Designing a minibinder against a DUF6076 domain-containing protein

A binder for this site had to reconcile two kinds of chemistry. One part of the surface offered aromatic rings and loop backbone, which call for a close fit and well-placed hydrogen bonds. Another offered long polar and charged side chains, which give up water readily only for a suitable partner. The target was a DUF6076 domain-containing protein from Oscillospiraceae, possibly a single domain of it, and the binder was a helical protein of 78 residues.

Target sequence: LMKADYMLALNSGHNIRRCIICGRYFLLKSGVHALYCEGACPHAPGYTCRQFGTVELQKELAKDIPKVKVKVTAFARITKDMQRGAISQEDARKAKDYVRDLLYDALRDANISVEAFEQSISSERVYQHCGITRTANPRGRPPKEKAGEQS

Starting binder: SIYDKLLDKLEEFKNNPDNFMDFMFKLMKSENEEIREFAIKFFMVAKEFNIDPEDMEDIFSPDIFDEFYKKLKEKLSQ

Computed backbone of the complex, before any changes:
């Protein structure tokens, strides 16, 4: 259906488009630009193509929107803490959900500067809000105080 | 096997998960049926752990990775 891809490029809303996630063709509704279908993803049972499309879209937006870039950086910090074992996966998810909510608010409100948003999503503030306690030495390395007391 | 190579690649991401989802998208879109089947089985296991695509790097947590990897290997042996 190569002609369907051509038609989608020429028309919105009534054209057939190829999903960037699963490759199936789907019908675009009038006035809606979507790169992915909303159906079950055949290559990822239990997930929708929209869920994967959101991941791809977030990466593109981070290139052009400073608040999104700041959020991506905060997610990377939380992931690092989780990988080190400083916080559990469950706590990492809670923290990321909170940061995601704050991004939404910051994107809707031009009075929130990029700098203010960045401060609001520091690990300290996010973990305090979520009730998360970081483990200081999660991978068996002695605490700094214990290492200093070592005989 | 191609599954063994892909499992080795997964272990590389354990140390640095940057661009992990880009890698998984390539597997999902591969013309190779065996590679696509790896992706299918990977996401079947990921769904059992309730991990959304945006948070897929969560599998690399010390709390999760060993059990995830074990279940994935079991799924791949079916």

All structures and outcomes here were computed, and none was checked by experiment. Each round made one or more swaps in the baseline, meaning the best design up to that point.

Round 1. The binder received F25Y/I40R/E54D/D58R. F25, in helix 2, had packed on target I21, F52, V55 and E56, and I40, in helix 3, on target H43 and P45. Loop residue E54 had formed a salt bridge with target R100, and D58, in helix 4, a hydrogen bond with target Q89. The variant was predicted to be a much weaker binder than the starting design. It had no reliable docked position, so new contacts could not be read. Adding polar groups at packing sites and reversing a charge near a basic target helix were both plausible causes.

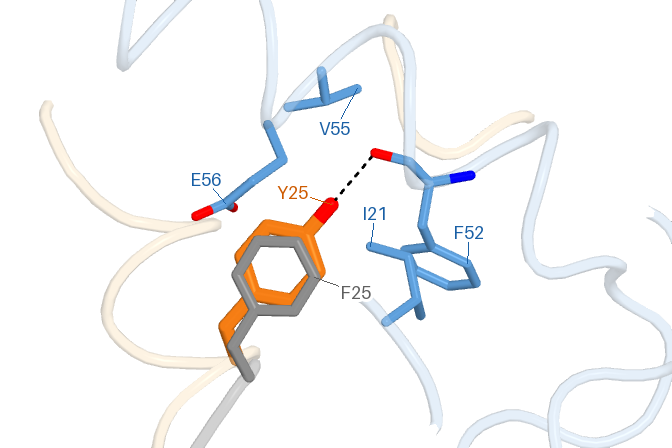
F25Y beside target I21, F52, V55 and E56, with the old side chain gray, the new one orange and target residues blue, as in all close-ups. Here and below, any dashes link polar atoms that lie close in one sampled model; the text follows the consensus of the predictions, so the two can differ.

Round 2. The swaps were K14E/K47E/D58E/I64V. K14, in helix 1, had made a backbone hydrogen bond to target Q83, while D58 and loop residue I64 had touched target Q89. K47, in helix 3, had lain against target G46 and Y47 and hydrogen-bonded to both. Together the swaps greatly impaired predicted binding, and the binder's placement became uncertain. Replacing lysines with glutamates made an already acidic binder more negative, but no individual swap could be blamed.

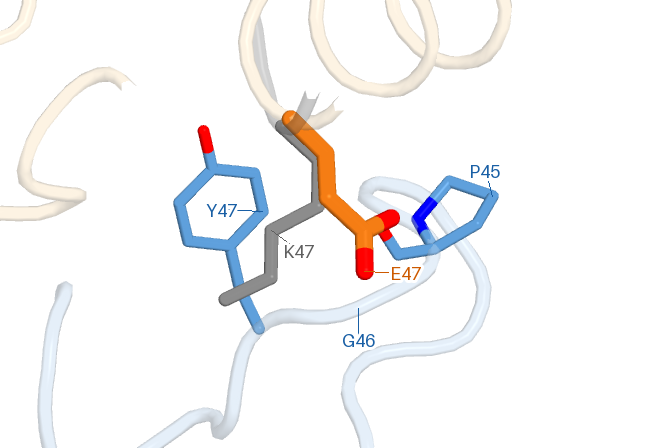
K47E near target P45, G46 and Y47, with the variant laid onto the earlier design's pose.

Round 3. F60E changed a helix 4 residue that had only grazed target Q83. Against the baseline, it was predicted to leave a far poorer binder, with no dependable bound arrangement. So slight a contact could hardly explain the loss. The phenylalanine may instead have supported the binder's own core, where a carboxylate would be costly to bury.

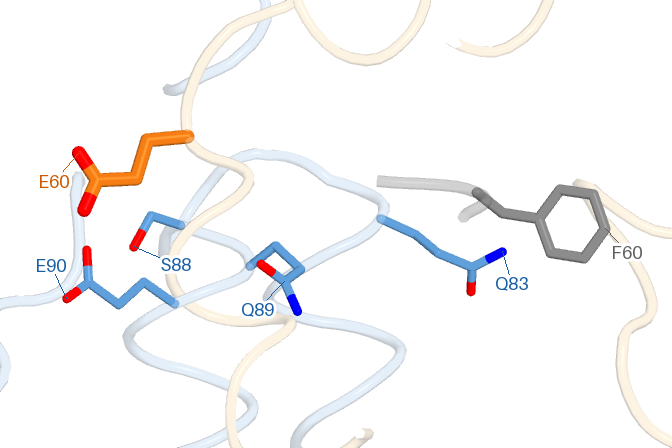
F60E near target Q83, S88, Q89 and E90, with the variant laid onto the earlier design's pose.

Round 4. K47Y replaced the lysine that had packed on target G46 and Y47 and hydrogen-bonded to the G46 backbone. This variant was computed to be much the weaker binder and could not be placed with confidence. Lysine offers a slender, flexible chain ending in a hydrogen-bond donor, and a rigid ring probably could not reproduce that fit against the loop.

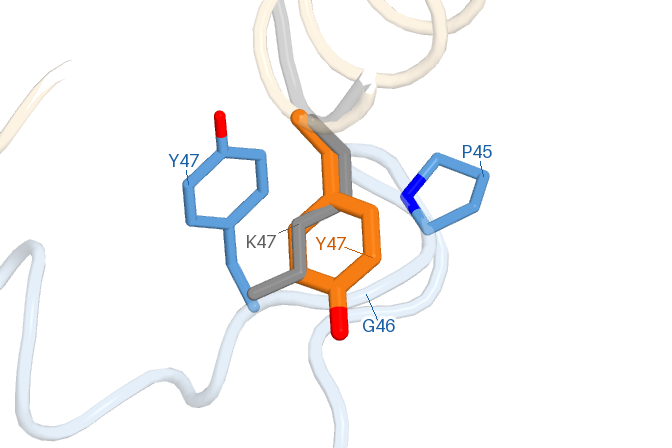
K47Y near target P45, G46 and Y47, with the variant laid onto the earlier design's pose.

Round 5. I40S/I51D/P53L/E54D altered helix 3 and the following loop. I40 had packed on target H43 and P45, I51 had made a backbone hydrogen bond to target Y47, P53 had rested on target Y47, Q51 and F52, and E54 had paired with target R100. Predicted binding was severely impaired, and no trustworthy complex emerged. Losing nonpolar surface and the proline's restraint on the loop may both have contributed.

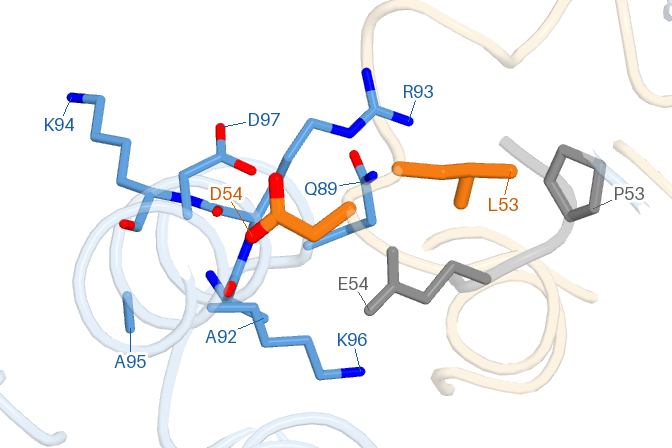
E54D and P53L with target Q89 and A92 through D97, the variant laid onto the earlier design's pose.

Round 6. The binder received D22Q/A39L/K47H/I64L. D22, in helix 2, had formed a salt bridge with target K59 while lying close to the like charge of target E56. A39, in helix 3, had brushed target H43, K47 had held the target loop at G46 and Y47, and I64 had packed on target Q89. The set was expected to give a far poorer binder, and its docking was unresolved. The loss of K47 echoed round 4, although the forfeited salt bridge could also have mattered.

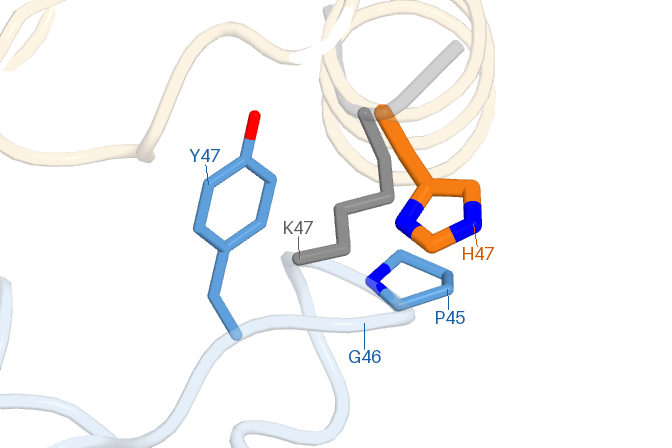
K47H near target P45, G46 and Y47, with the variant laid onto the earlier design's pose.

Round 7. The swaps were M21P/K26E/M44D/I64E. M21, in helix 2, had packed on target F52, M44, in helix 3, on target P45, and I64 on target Q89, whereas K26 had no lasting target contact. The variant was predicted to bind much more weakly and had no credible pose. Proline can disrupt a helix, and carboxylates are poor substitutes for nonpolar packing groups, so there were several possible causes. The starting design remained the baseline.

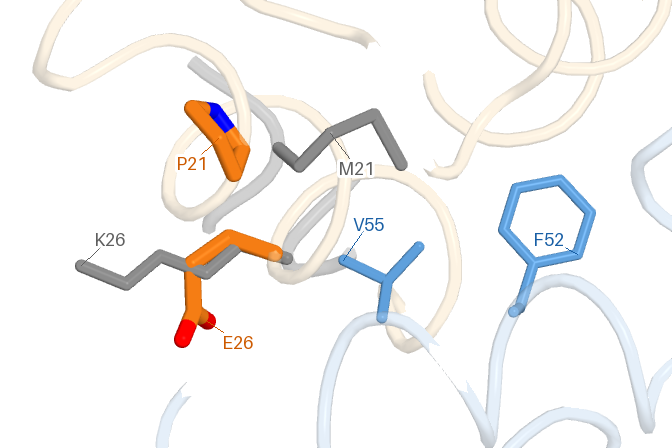
M21P and K26E with target F52 and V55, the variant laid onto the earlier design's pose.

Round 8. D58E lengthened by a methylene the aspartate that had packed on and hydrogen-bonded to target Q89. Introduced alone, it improved predicted binding and was carried forward. E58 kept the hydrogen bond, added packing on target M82, R93 and K96, and formed salt bridges with R93 and K96. Nearby, binder D55 gained a salt bridge to target K96, and binder S61 settled against target Q89. The extra reach apparently brought the same charge within range of the basic side chains. D58E had also been part of round 2, where its companions had evidently masked the benefit.

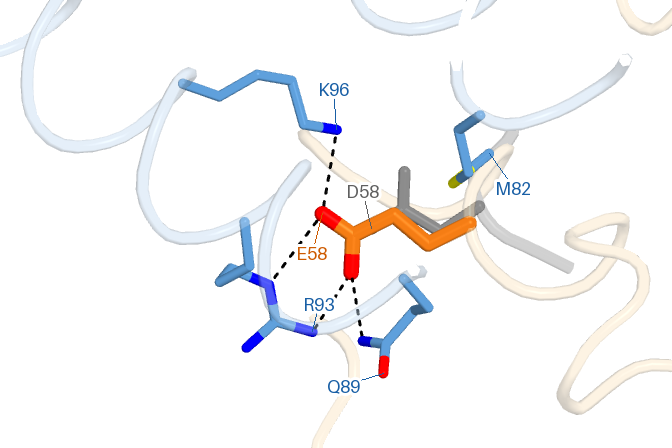
D58E beside target M82, Q89, R93 and K96.

Round 9. N15Y changed a helix 1 residue that had made a backbone hydrogen bond to target Q83. Against the new baseline, it was predicted to leave a far poorer binder. Y15 made no persistent target contact, and binder I40 lost its packing on target H43. Changes at such separate places suggested a shift in how the binder sat, though they did not fully explain so large a penalty.

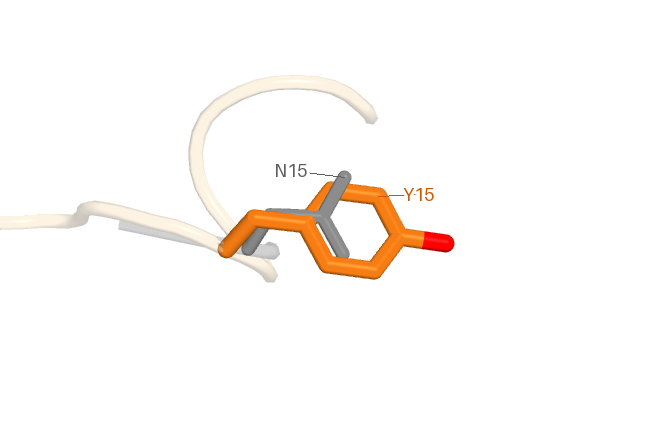
N15Y, with the old binder laid onto the new pose and no target residue close enough to be drawn.

Round 10. The swaps were E11V/N15Y/F25L/A39L. E11, in helix 1, had no regular target contact, and N15 had bonded to target Q83. F25 had packed on target I21, F52 and E56, and A39 had just reached target H43. The variant was predicted to be the stronger binder, and it became the baseline with all four swaps. V11 stayed off the interface, and Y15 only skimmed Q83. L25 kept F52 and E56 but gave up I21, while L39 packed on H43. Binder I40 gained a backbone-to-backbone hydrogen bond with target H43, although binder M28 stopped packing on that residue. Binder D22 packed on target K59 and was no longer close to target E56. A smaller side chain at 25 and a larger one at 39 may have reseated the helices, but no swap could be credited alone. The cost of N15Y evidently depended on its context.

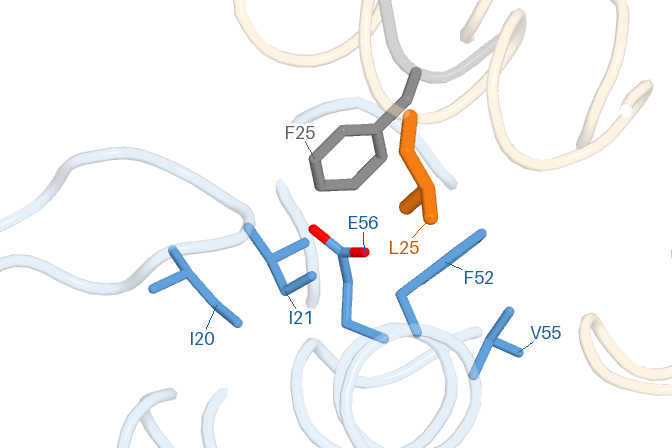
F25L beside target I20, I21, F52, V55 and E56.

Round 11. F43Y added a hydroxyl to the helix 3 ring that had packed on target A44, Y47 and F52. It sharply impaired predicted binding. The tyrosine kept the same partners, but binder D22 lost its packing on target K59, M28 its backbone hydrogen bond to target H43, and E54 its packing on target R100. The site probably accommodated an enlarged, more polar ring only by loosening contacts elsewhere.

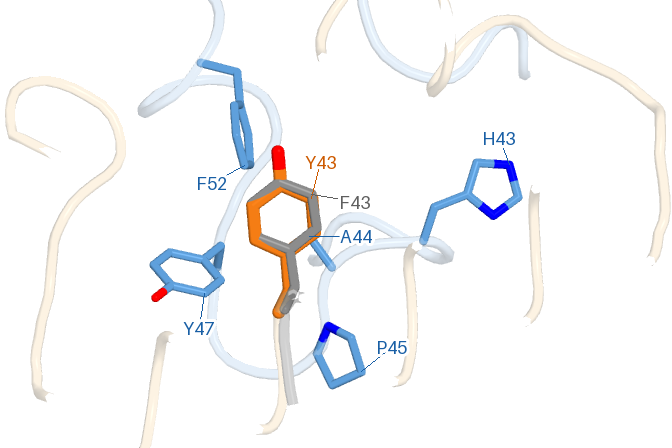
F43Y beside target H43, A44, P45, Y47 and F52.

Round 12. The binder received F43W/D52N/E57D/I64M. F43 had sat against target A44, Y47 and F52. The others had made only glancing contacts: loop residue D52 with target Y47 and Q51, helix 4 residue E57 with target T79 and M82, and I64 with target Q89. The result was predicted to be a poorer binder. W43 and N52 kept their predecessors' contacts, and M64 packed on Q89. D57 hydrogen-bonded to T79 and formed a salt bridge with target K96, but binder D55 lost its bridge to that lysine and binder E58 its packing on it. The new pairing may merely have displaced existing ones, and the bulkier ring may also have fitted less well.

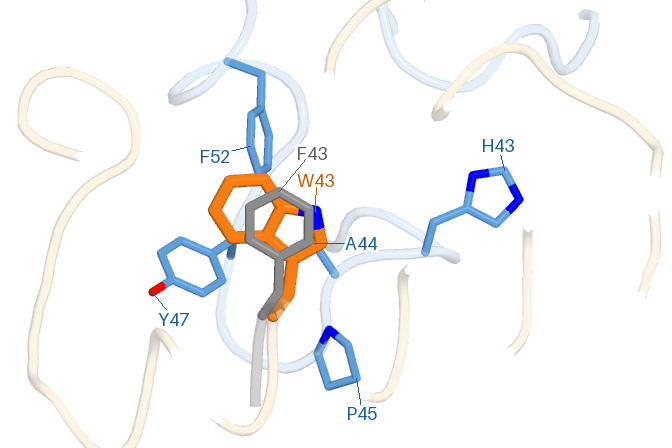
F43W beside target H43, A44, P45, Y47 and F52.

Round 13. S61K replaced a small loop residue that had nestled against target M82 and Q89. The variant was computed to bind much more weakly, and its position on the target was uncertain. Lysine probably crowded this spot, and its charge may have been repelled by nearby target R93.

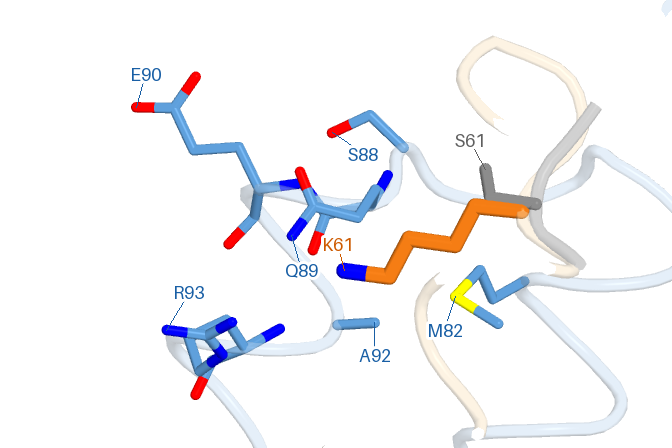
S61K near target M82, S88, Q89, E90, A92 and R93, with the variant laid onto the earlier design's pose.

Round 14. K47Y was introduced into the current baseline, where the lysine still packed on and hydrogen-bonded to target G46 and Y47. As in round 4, predicted binding fell steeply and no reliable pose was found. The gains made elsewhere had apparently not reduced the binder's dependence on this lysine.

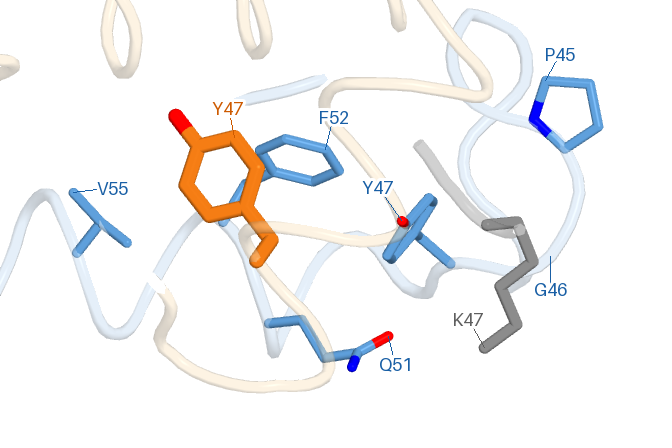
K47Y near target P45, G46, Y47, Q51, F52 and V55, with the variant laid onto the earlier design's pose.

Round 15. The swaps were K47I/E54D/E58D/S61D. K47 had held the target loop at G46 and Y47, E54 had paired with target R100, E58 had bridged to target R93 and K96, and S61 had touched target M82 and Q89. The combination was predicted to leave a far poorer binder, without a well-defined complex. It removed the lysine's amine and reversed the gain of round 8, both likely costs, though the separate effects could not be resolved.

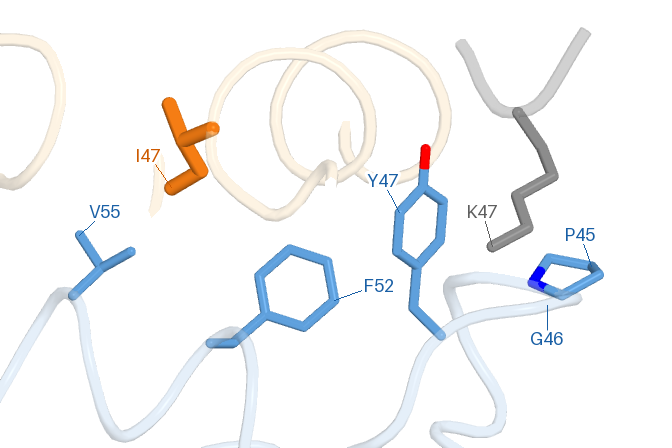
K47I near target P45, G46, Y47, F52 and V55, with the variant laid onto the earlier design's pose.

Round 16. R36M changed a helix 3 arginine that had both packed on and hydrogen-bonded to target H43. The variant was predicted to be the weaker binder and was not kept. Methionine preserved the packing but not the hydrogen bond. Binder I64 gained packing on target Q89, while E58 lost its packing on target K96 and S61 on Q89. The arginine's polar tip had probably helped to fix the binder's orientation.

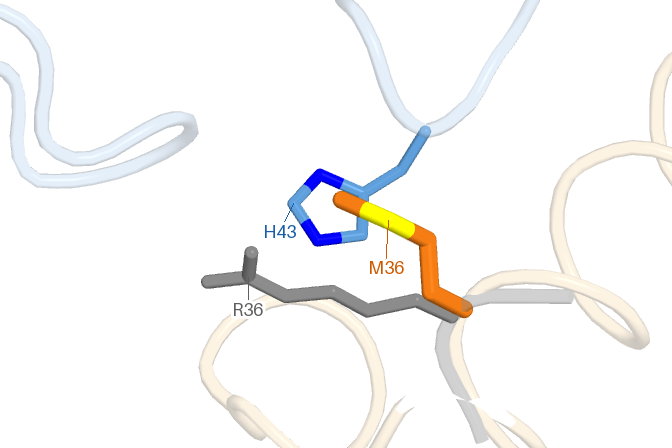
R36M beside target H43.

The best design was the round 10 variant, which carried E11V/N15Y/F25L/A39L/D58E relative to the start. Its interface was modelled with confidence, and it was predicted to bind far better than the starting design.

Final binder: SIYDKLLDKLVEFKYNPDNFMDFMLKLMKSENEEIREFLIKFFMVAKEFNIDPEDMEEIFSPDIFDEFYKKLKEKLSQ

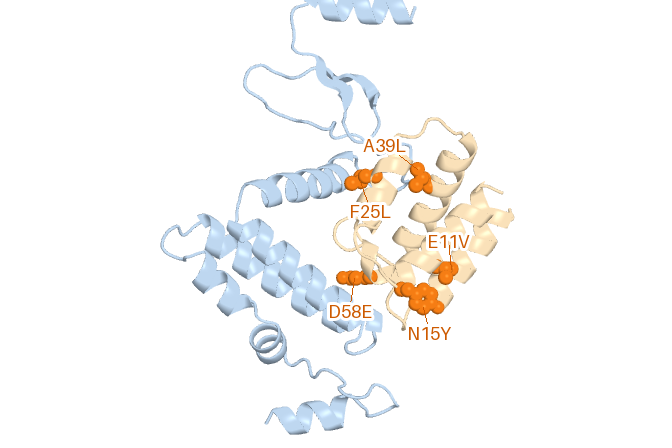
The whole final complex, with the target pale blue, the binder pale orange and side chains that differ from the start shown as orange spheres.

Around target H43 to Y47 and F52, the predictions favored close nonpolar packing held by hydrogen bonds. Single swaps supported phenylalanine over tyrosine at binder position 43, lysine over tyrosine at 47 and arginine over methionine at 36. Binder M21, L25, M28, L39, I40, M44 and P53 supplied the surrounding packing, although none was tested alone.

Along the target helix bearing R93, K96 and R100, the predictions favored acidic side chains with enough reach, most clearly glutamate at binder position 58, accompanied by E54 and D55. They also favored keeping the small serine at 61 and the phenylalanine at 60, despite the latter's slight target contact. The changes to avoid, by these predictions, were replacing K47, enlarging the ring at 43, removing the hydrogen-bonding group at 36, and placing an acid at 60 or a long basic side chain at 61. Tyrosine at 15 was tolerated only alongside the other round 10 swaps.